Designing a minibinder against a Bacillaceae post-transcriptional regulator

A helical phenylalanine, flanked by other aromatic rings, marks the binding site on this post-transcriptional regulator from Bacillaceae. Polar and charged residues surround it, and a 90-residue minibinder lays its second and third helices across the patch.

Target sequence: MGHLTLADYLEQLWVKGFKLSDEQVRFIYFGKQYTGANDDLARVAIKTTLRLQYQFDGSFYISLLELLKEHNIGTRQDAIALFKKKGLQ

Starting binder: NIEEEIEELIEIIYKLIKISEKLLNELAKKGDKGYEGEIFFMKRRVRALRRALKFLKKEEGDPEEIKDILREMEKDLIFLLEKVYAIVFQ

Predicted structure:
């Protein structure tokens, strides 16, 4: 079941009609670097942002990554569980 | 020159952050129960951007890429401020 890279995920979003700007994509990679997140965590944070904000929102995305870092979350499953616990589903 | 553009963007972003922090702190003091959770998350979002900006200032990299990231920060702060003003002036 696959290791969908962040790049693959962003391409999937593009095909589905979520056409992120160049600035948004650069911000996504910057946020990943800044927080030390892996691709799985970045994908979960982007997906959660789009679900809750109905658009890409950079500050929301980065705040989710910081929350994951604060709680030492390293896996997709644990990220989903934490967001559910915090009412971010 | 791009270095001047970057410094101007950074100054603008810091101003937007300070305005956002001030307004959100004022809203938190008023204690509007209908917006308590939203204010909490907005404060976290602004704090995240302030920390991210400090990190970005230390980065070496392509100035055009740095400018793109800063432009996204600016747009996001403006959008967030619009939400804050909507709460203030309801």
């Amino acid at each position: 079941m696959g290791h969908l890279t962040l790049a693959d995920y962003l391409e999937q979003l593009w095909v589905k009609g979520f056409k992120l700007s160049d600035e948004q994509v650069r911000f996504i990679y910057f946020g990943k670097q800044y927080t030390g997140a892996n691709d799985d965590l970045a994908r979960v944070a982007i997906k959660t942002t789009l679900r809750l904000q109905y658009q890409f929102d950079g500050s929301f995305y980065i705040s989710l990554l910081e929350l994951l870092k604060e709680h030492n979350i390293g896996t997709r499953q644990d990220a989903i569980a934490l967001f559910k616990k915090k009412g971010l589903q | 020159n791009i270095e001047e553009e970057i410094e101007e963007l950074i100054e603008i972003i810091y101003k937007l952050i300070k305005i956002s922090e001030k307004l959100l702190n004022e809203l938190a003091k008023k204690g509007d129960k209908g917006y308590e959770g939203e204010i909490f998350f907005m404060k976290r979002r602004v704090r995240a951007l302030r920390r991210a900006l400090k990190f970005l200032k230390k980065e070496e990299g392509d100035p055009e890429e740095i400018k793109d990231i800063l432009r996204e920060m600016e747009k996001d702060l403006i959008f967030l401020l619009e939400k804050v003003y909507a709460i203030v002036f309801q």

All structures are computed, and each effect on binding is a judgment drawn from a predicted interface, not a measurement. Every candidate is made from and compared with the reference, the best design so far, initially the starting binder. Mutations are always in the binder; the residues they contact are the target's.

The first candidate combines Leu49Met and Ala52Trp on helix 2, where Leu49 touches Ser59 and Ala52 lies against Phe30 and Tyr34. Predicted binding is much weaker. No reliable complex emerges, plausibly because tryptophan cannot fit where a methyl group sat.

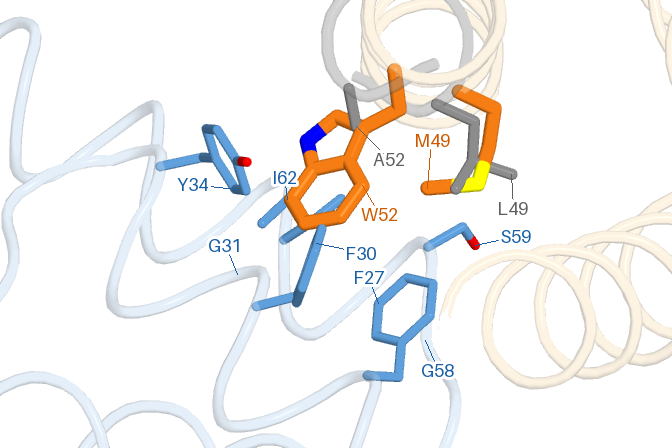
Ala52Trp and Leu49Met near Phe30, Tyr34 and Ser59, with old side chains gray, new ones orange and target residues blue. Throughout, dashed lines are the polar contacts of just the one model drawn; only those that persist from model to model count as bonds in the text.

Arg45Lys and Asp68Arg alter two salt bridges. Arg45, on helix 2, pairs with Asp57, hydrogen-bonds to Ser59 and touches Phe60; Asp68, on helix 3, pairs with Arg26 beside Glu23. The candidate scores far below the reference. Lys45 keeps its bridge but loses the hydrogen bond, while Arg68 finds Asp22 but faces the like-charged Arg26. Either change could be costly.

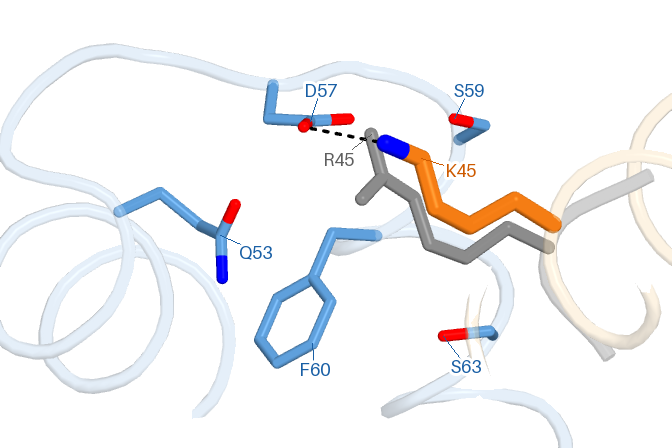
Arg45Lys beside Asp57, Ser59 and Phe60.

Glu59Pro replaces a loop residue hydrogen-bonded to Gln33, and Glu72Asp shortens a helix 3 side chain touching Glu23, Gln24 and Phe27. The pair is predicted to be strongly deleterious. The binding mode becomes uncertain; proline cannot make that side-chain bond, and aspartate may lack the reach.

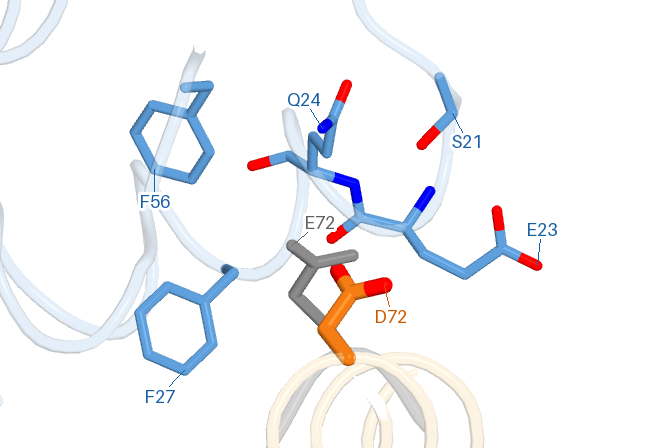
Glu72Asp overlaid on the reference pose, near Glu23, Gln24 and Phe27.

Next come Phe55Val and Asp76Tyr. Phe55, on helix 2, meets Phe30 and Tyr34, while Asp76, on helix 3, hydrogen-bonds to Gly58 and Ser59 close to Asp57. These mutations are predicted to weaken binding greatly, leaving no dependable pose. Valine probably sacrifices aromatic packing, and tyrosine may crowd the target's backbone.

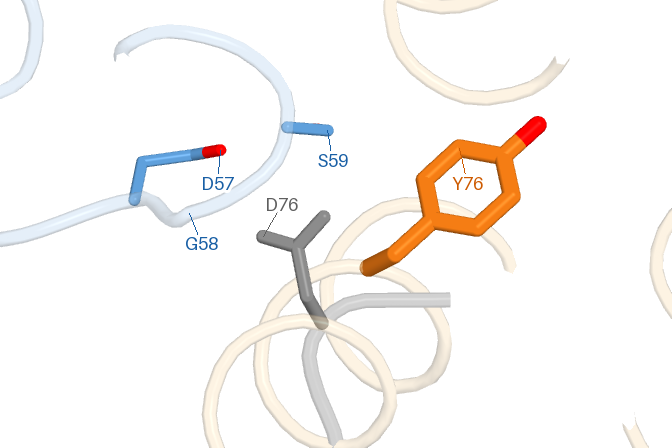
Asp76Tyr overlaid on the reference pose, by Asp57, Gly58 and Ser59.

Arg45Met removes the charge facing Asp57, and Ala48Gly removes a helix 2 methyl group resting on Ile62 and Ser63. Together they are predicted to be very harmful. The binder has no clear placement, perhaps because a salt bridge and a snug contact disappear at once.

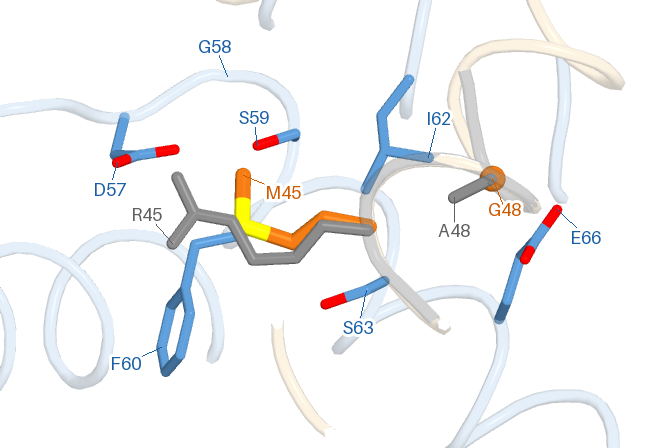
Arg45Met and Ala48Gly overlaid on the reference pose, near Asp57, Ile62 and Ser63.

Leu56Gln changes a helix 2 contact with Phe30, and Phe79Trp enlarges a helix 3 ring touching Gln55. The effect is predicted to be neutral, and the reference stands. Both new side chains keep the old partners, suggesting some latitude at these positions.

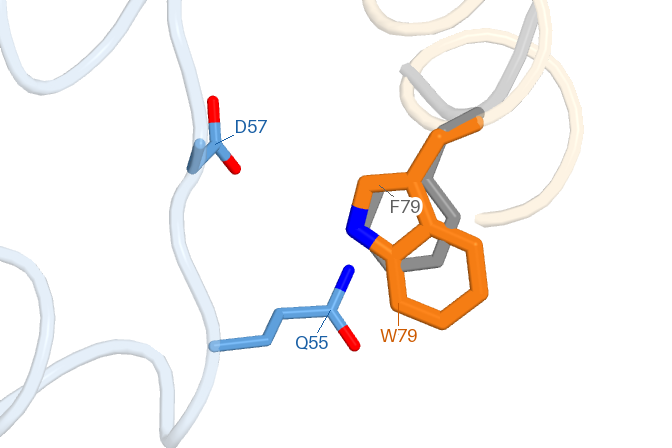
Phe79Trp beside Gln55 and Asp57.

Phe55Lys puts a charge where a ring meets Phe30 and Tyr34; Glu65Asp shortens a helix 3 salt-bridge partner of Arg26. Predicted binding is far weaker. With no trustworthy structure, loss of the ring is one likely cause, although aspartate may also fall short of Arg26.

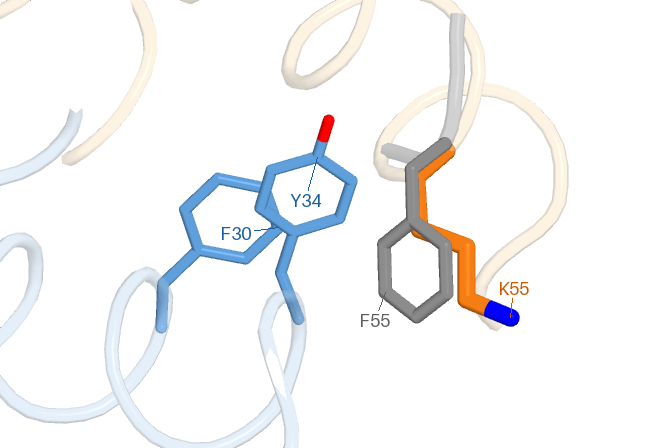
Phe55Lys beside Phe30 and Tyr34.

Leu56Arg replaces the leucine on Phe30, and Asp68Gln neutralizes the acid paired with Arg26. This candidate scores far below the reference and adopts no convincing pose. A bulky cation may sit poorly at the aromatic patch, particularly with a salt bridge gone.

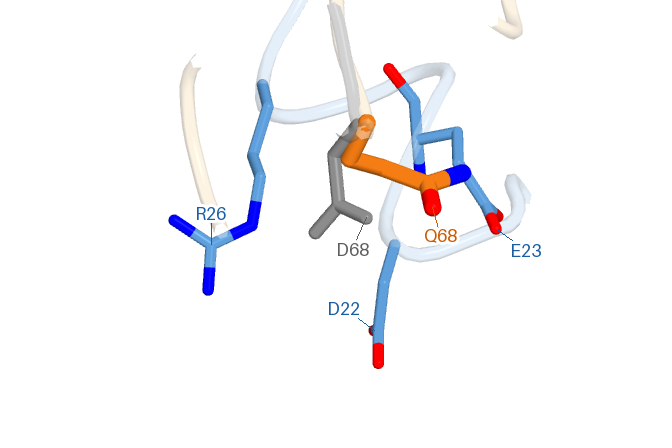
Asp68Gln overlaid on the reference pose, near Glu23 and Arg26.

Ala52Leu enlarges the residue against Phe30 and Tyr34, while Asp68Arg again reverses the charge facing Arg26. The combination is predicted to be harmless but no improvement, so it is not kept. Leu52 adds Phe27 and a backbone hydrogen bond to Tyr34, perhaps offsetting the lost bridge and reduced packing nearby. Since Arg68 is tolerated here, suspicion for the earlier loss shifts toward Arg45Lys.

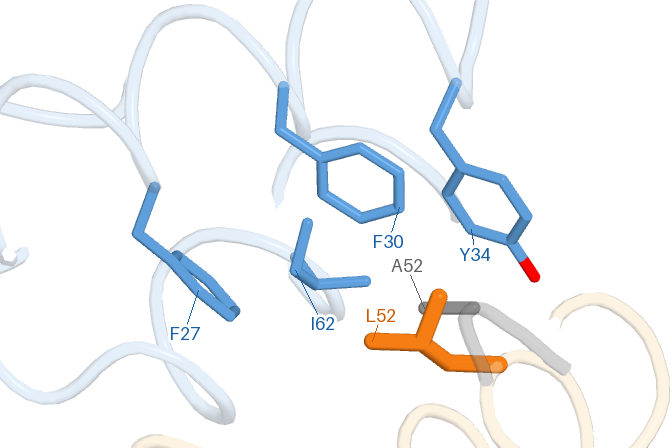
Ala52Leu among Phe27, Phe30 and Tyr34.

Ala48Ile and Asp76Thr introduce branched side chains where alanine touches Ile62 and Ser63 and aspartate bonds to Gly58 and Ser59. They are predicted to be highly deleterious. No firm complex results, suggesting that one or both sites lack room for branching near the backbone.

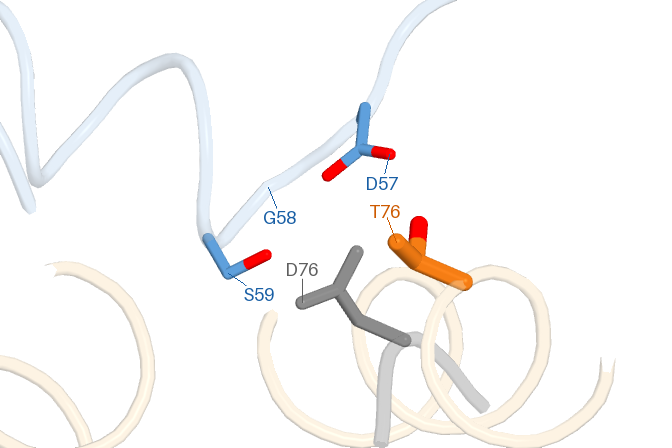
Asp76Thr overlaid on the reference pose, by Asp57, Gly58 and Ser59.

Arg45Asp reverses the charge paired with Asp57, accompanied by Ala52Leu at the Phe30 and Tyr34 contact. Predicted binding drops sharply, and the pose is unresolved. Because Leu52 was tolerated before, repulsion between the binder's Asp45 and the target's Asp57 is the likelier explanation.

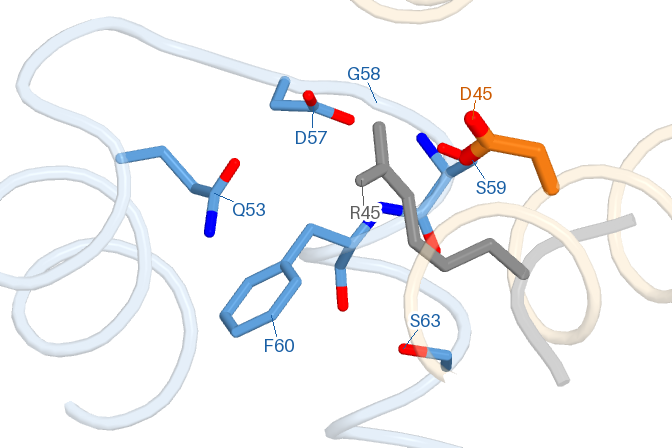
Arg45Asp overlaid on the reference pose, near Asp57, Ser59 and Phe60.

Arg51Lys alters a helix 2 salt bridge to Glu66, and Glu72Trp replaces the residue touching Glu23, Gln24 and Phe27. The pair is predicted to be very harmful. No reliable arrangement appears; lysine preserves the charge, so the bulky tryptophan seems more suspect.

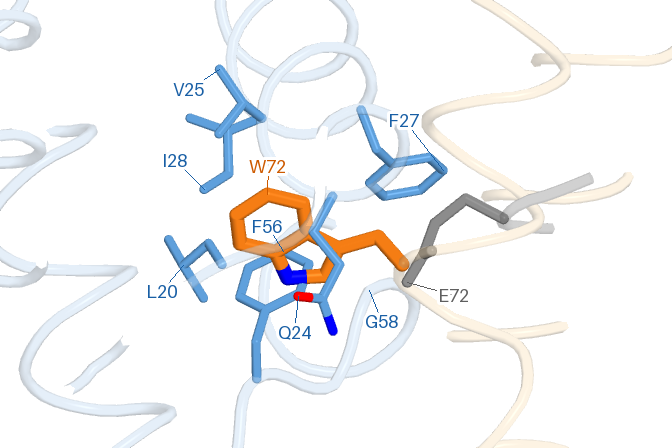
Glu72Trp overlaid on the reference pose, near Gln24, Phe27 and Phe56.

Leu49Arg adds a charge at the Ser59 contact, and Phe55His changes the ring against Phe30 and Tyr34. The candidate scores far below the reference, without a credible pose. Both mutations put polar groups into a largely hydrophobic region, where shedding water is probably expensive.

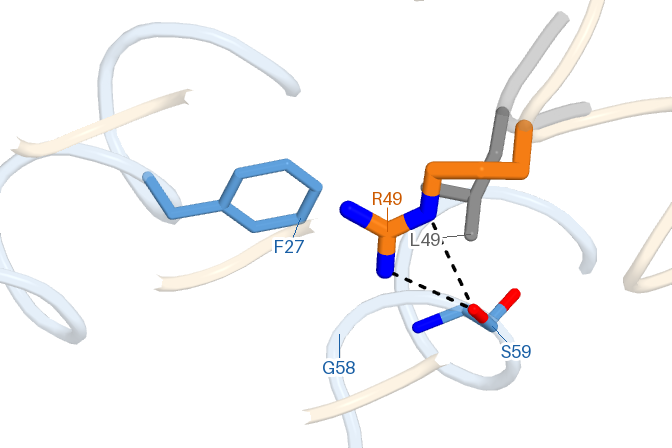
Leu49Arg near Phe27, Gly58 and Ser59.

Ile69Val trims a helix 3 contact with Arg26 and Phe30, while Asp76Glu lengthens the acid bonded to Gly58 and Ser59. Predicted binding is weaker. Val69 retains both partners, but Glu76 loses Ser59 and remains near Asp57, possibly keeping the repulsion with less compensation.

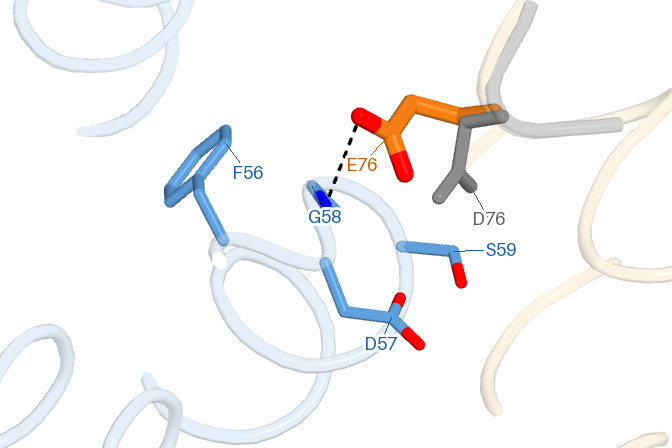
Asp76Glu beside Asp57, Gly58 and Ser59.

Leu49Arg returns at the Ser59 contact, now with Ile69Trp at the position touching Arg26 and Phe30. This is predicted to weaken binding severely. The docking is again uncertain, and either a buried charge or an oversized ring could be responsible.

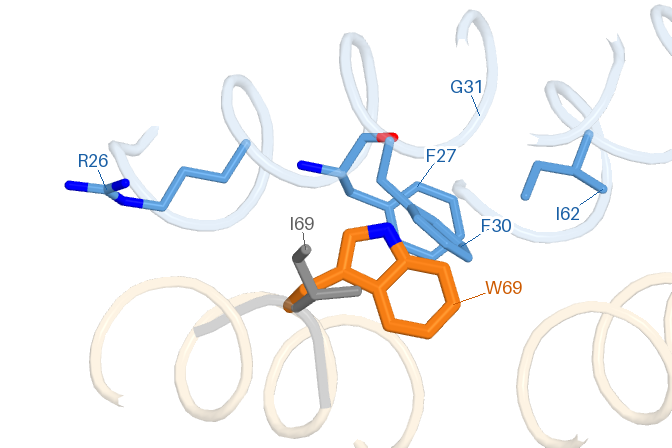
Ile69Trp overlaid on the reference pose, near Arg26, Phe27 and Phe30.

Ala52Gly removes the methyl group against Phe30 and Tyr34, and Phe89Ala shrinks a helix 3 residue with no persistent target contact. The pair is predicted to be beneficial and becomes the reference. Gly52 only grazes the rings, the binder's Phe55 gains Gln33, and its Arg51 loses Glu66. The helix may settle differently, although neither mutation is tested alone.

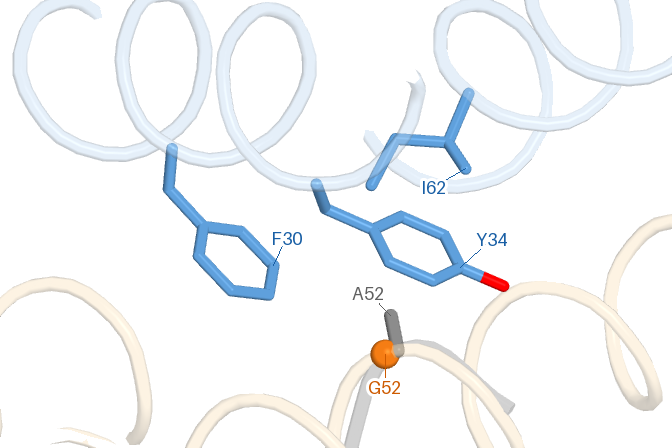
Ala52Gly near Phe30, Tyr34 and Ile62.

On this new background, Leu56Tyr enlarges the contact with Phe30, and Glu59Lys reverses the charge of the residue bonded to Gln33. Predicted binding is much weaker, with no dependable complex. Crowding or loss of the hydrogen bond could explain it.

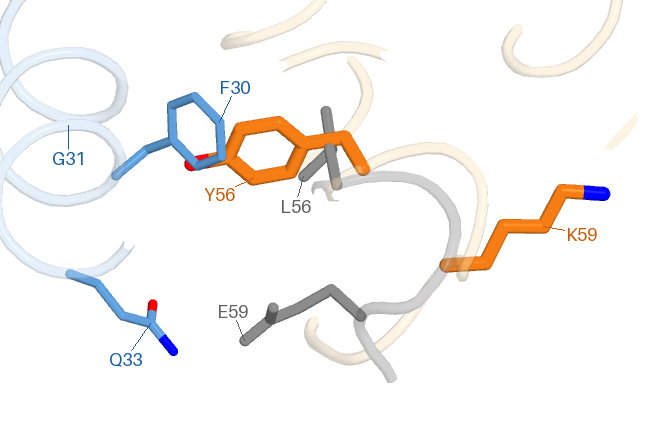
Leu56Tyr and Glu59Lys overlaid on the reference pose, near Phe30 and Gln33.

Leu49Met changes a residue now touching both Phe27 and Ser59, and Phe79Leu removes the ring on Gln55. The candidate scores above the reference and replaces it. Met49 keeps both partners, Leu79 hardly reaches Gln55, and the binder's Ala48 and Arg71 gain Glu66 and Glu23, while some other contacts lapse. Flexible methionine may ease the fit, which also points to Trp52 as the first candidate's problem.

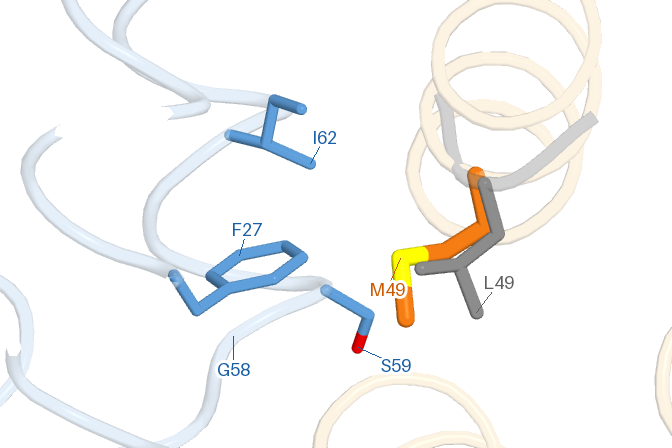
Leu49Met among Phe27, Gly58 and Ser59.

Lys30Glu changes a helix 1 residue without steady target contact, while Asp76Gly removes the acid lying against Asp57 and bonded to the Gly58 backbone. They are predicted to be helpful, and both are kept. Gly76 makes little contact, but the binder's Met49 reaches Gly58, Glu72 reaches Phe56, and Met73 regains Phe30. Relief of crowding and repulsion may allow a closer approach, though Lys30Glu could contribute.

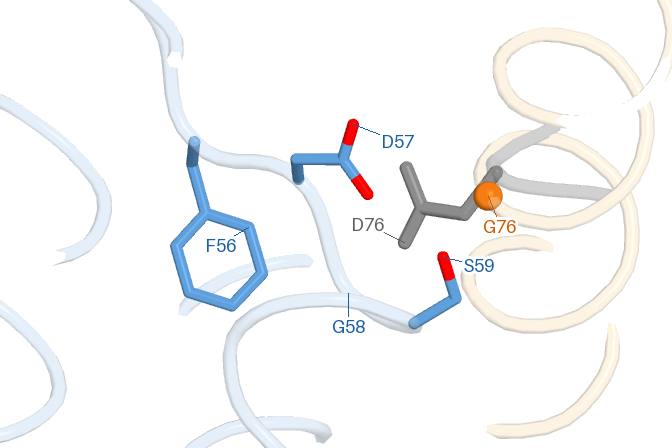
Asp76Gly beside Asp57, Gly58 and Ser59.

The best design carries Lys30Glu, Leu49Met, Ala52Gly, Asp76Gly, Phe79Leu and Phe89Ala. Its interface is confidently modelled, and its predicted binding is far stronger than that of the starting binder.

Final binder: NIEEEIEELIEIIYKLIKISEKLLNELAKEGDKGYEGEIFFMKRRVRAMRRGLKFLKKEEGDPEEIKDILREMEKGLILLLEKVYAIVAQ

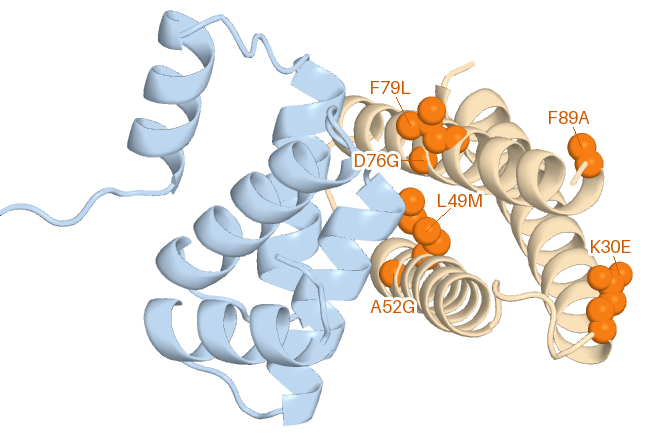
The final complex, with the target pale blue, the binder pale orange and side chains that differ from the start as orange spheres.

The predictions favor a hydrophobic center on the target's Phe27, Phe30 and Tyr34, supplied by the binder's Met49, Phe55, Leu56, Ile69 and Met73. They also favor small residues at close approaches: alanine at binder position 48 and glycine at 52 and 76, although leucine is tolerated at 52. Around this center, the binder's Arg45 pairs with Asp57 and bonds to Ser59, and every candidate replacing it fares poorly. Binder residues Glu59 and Glu72 are worth retaining for their contacts with Gln33 and Phe27. Further salt bridges run from the binder's Arg44 and Arg47 to Glu70, Asp68 to Arg26, Arg71 and Lys75 to Glu23, and Lys83 to Asp57.

Because the mutations come in pairs, individual preferences remain inferences. With that caution, the predictions argue against tryptophan at binder positions 52, 69 and 72, charge at 49, loss of the phenylalanine at 55, and long or branched side chains at 76.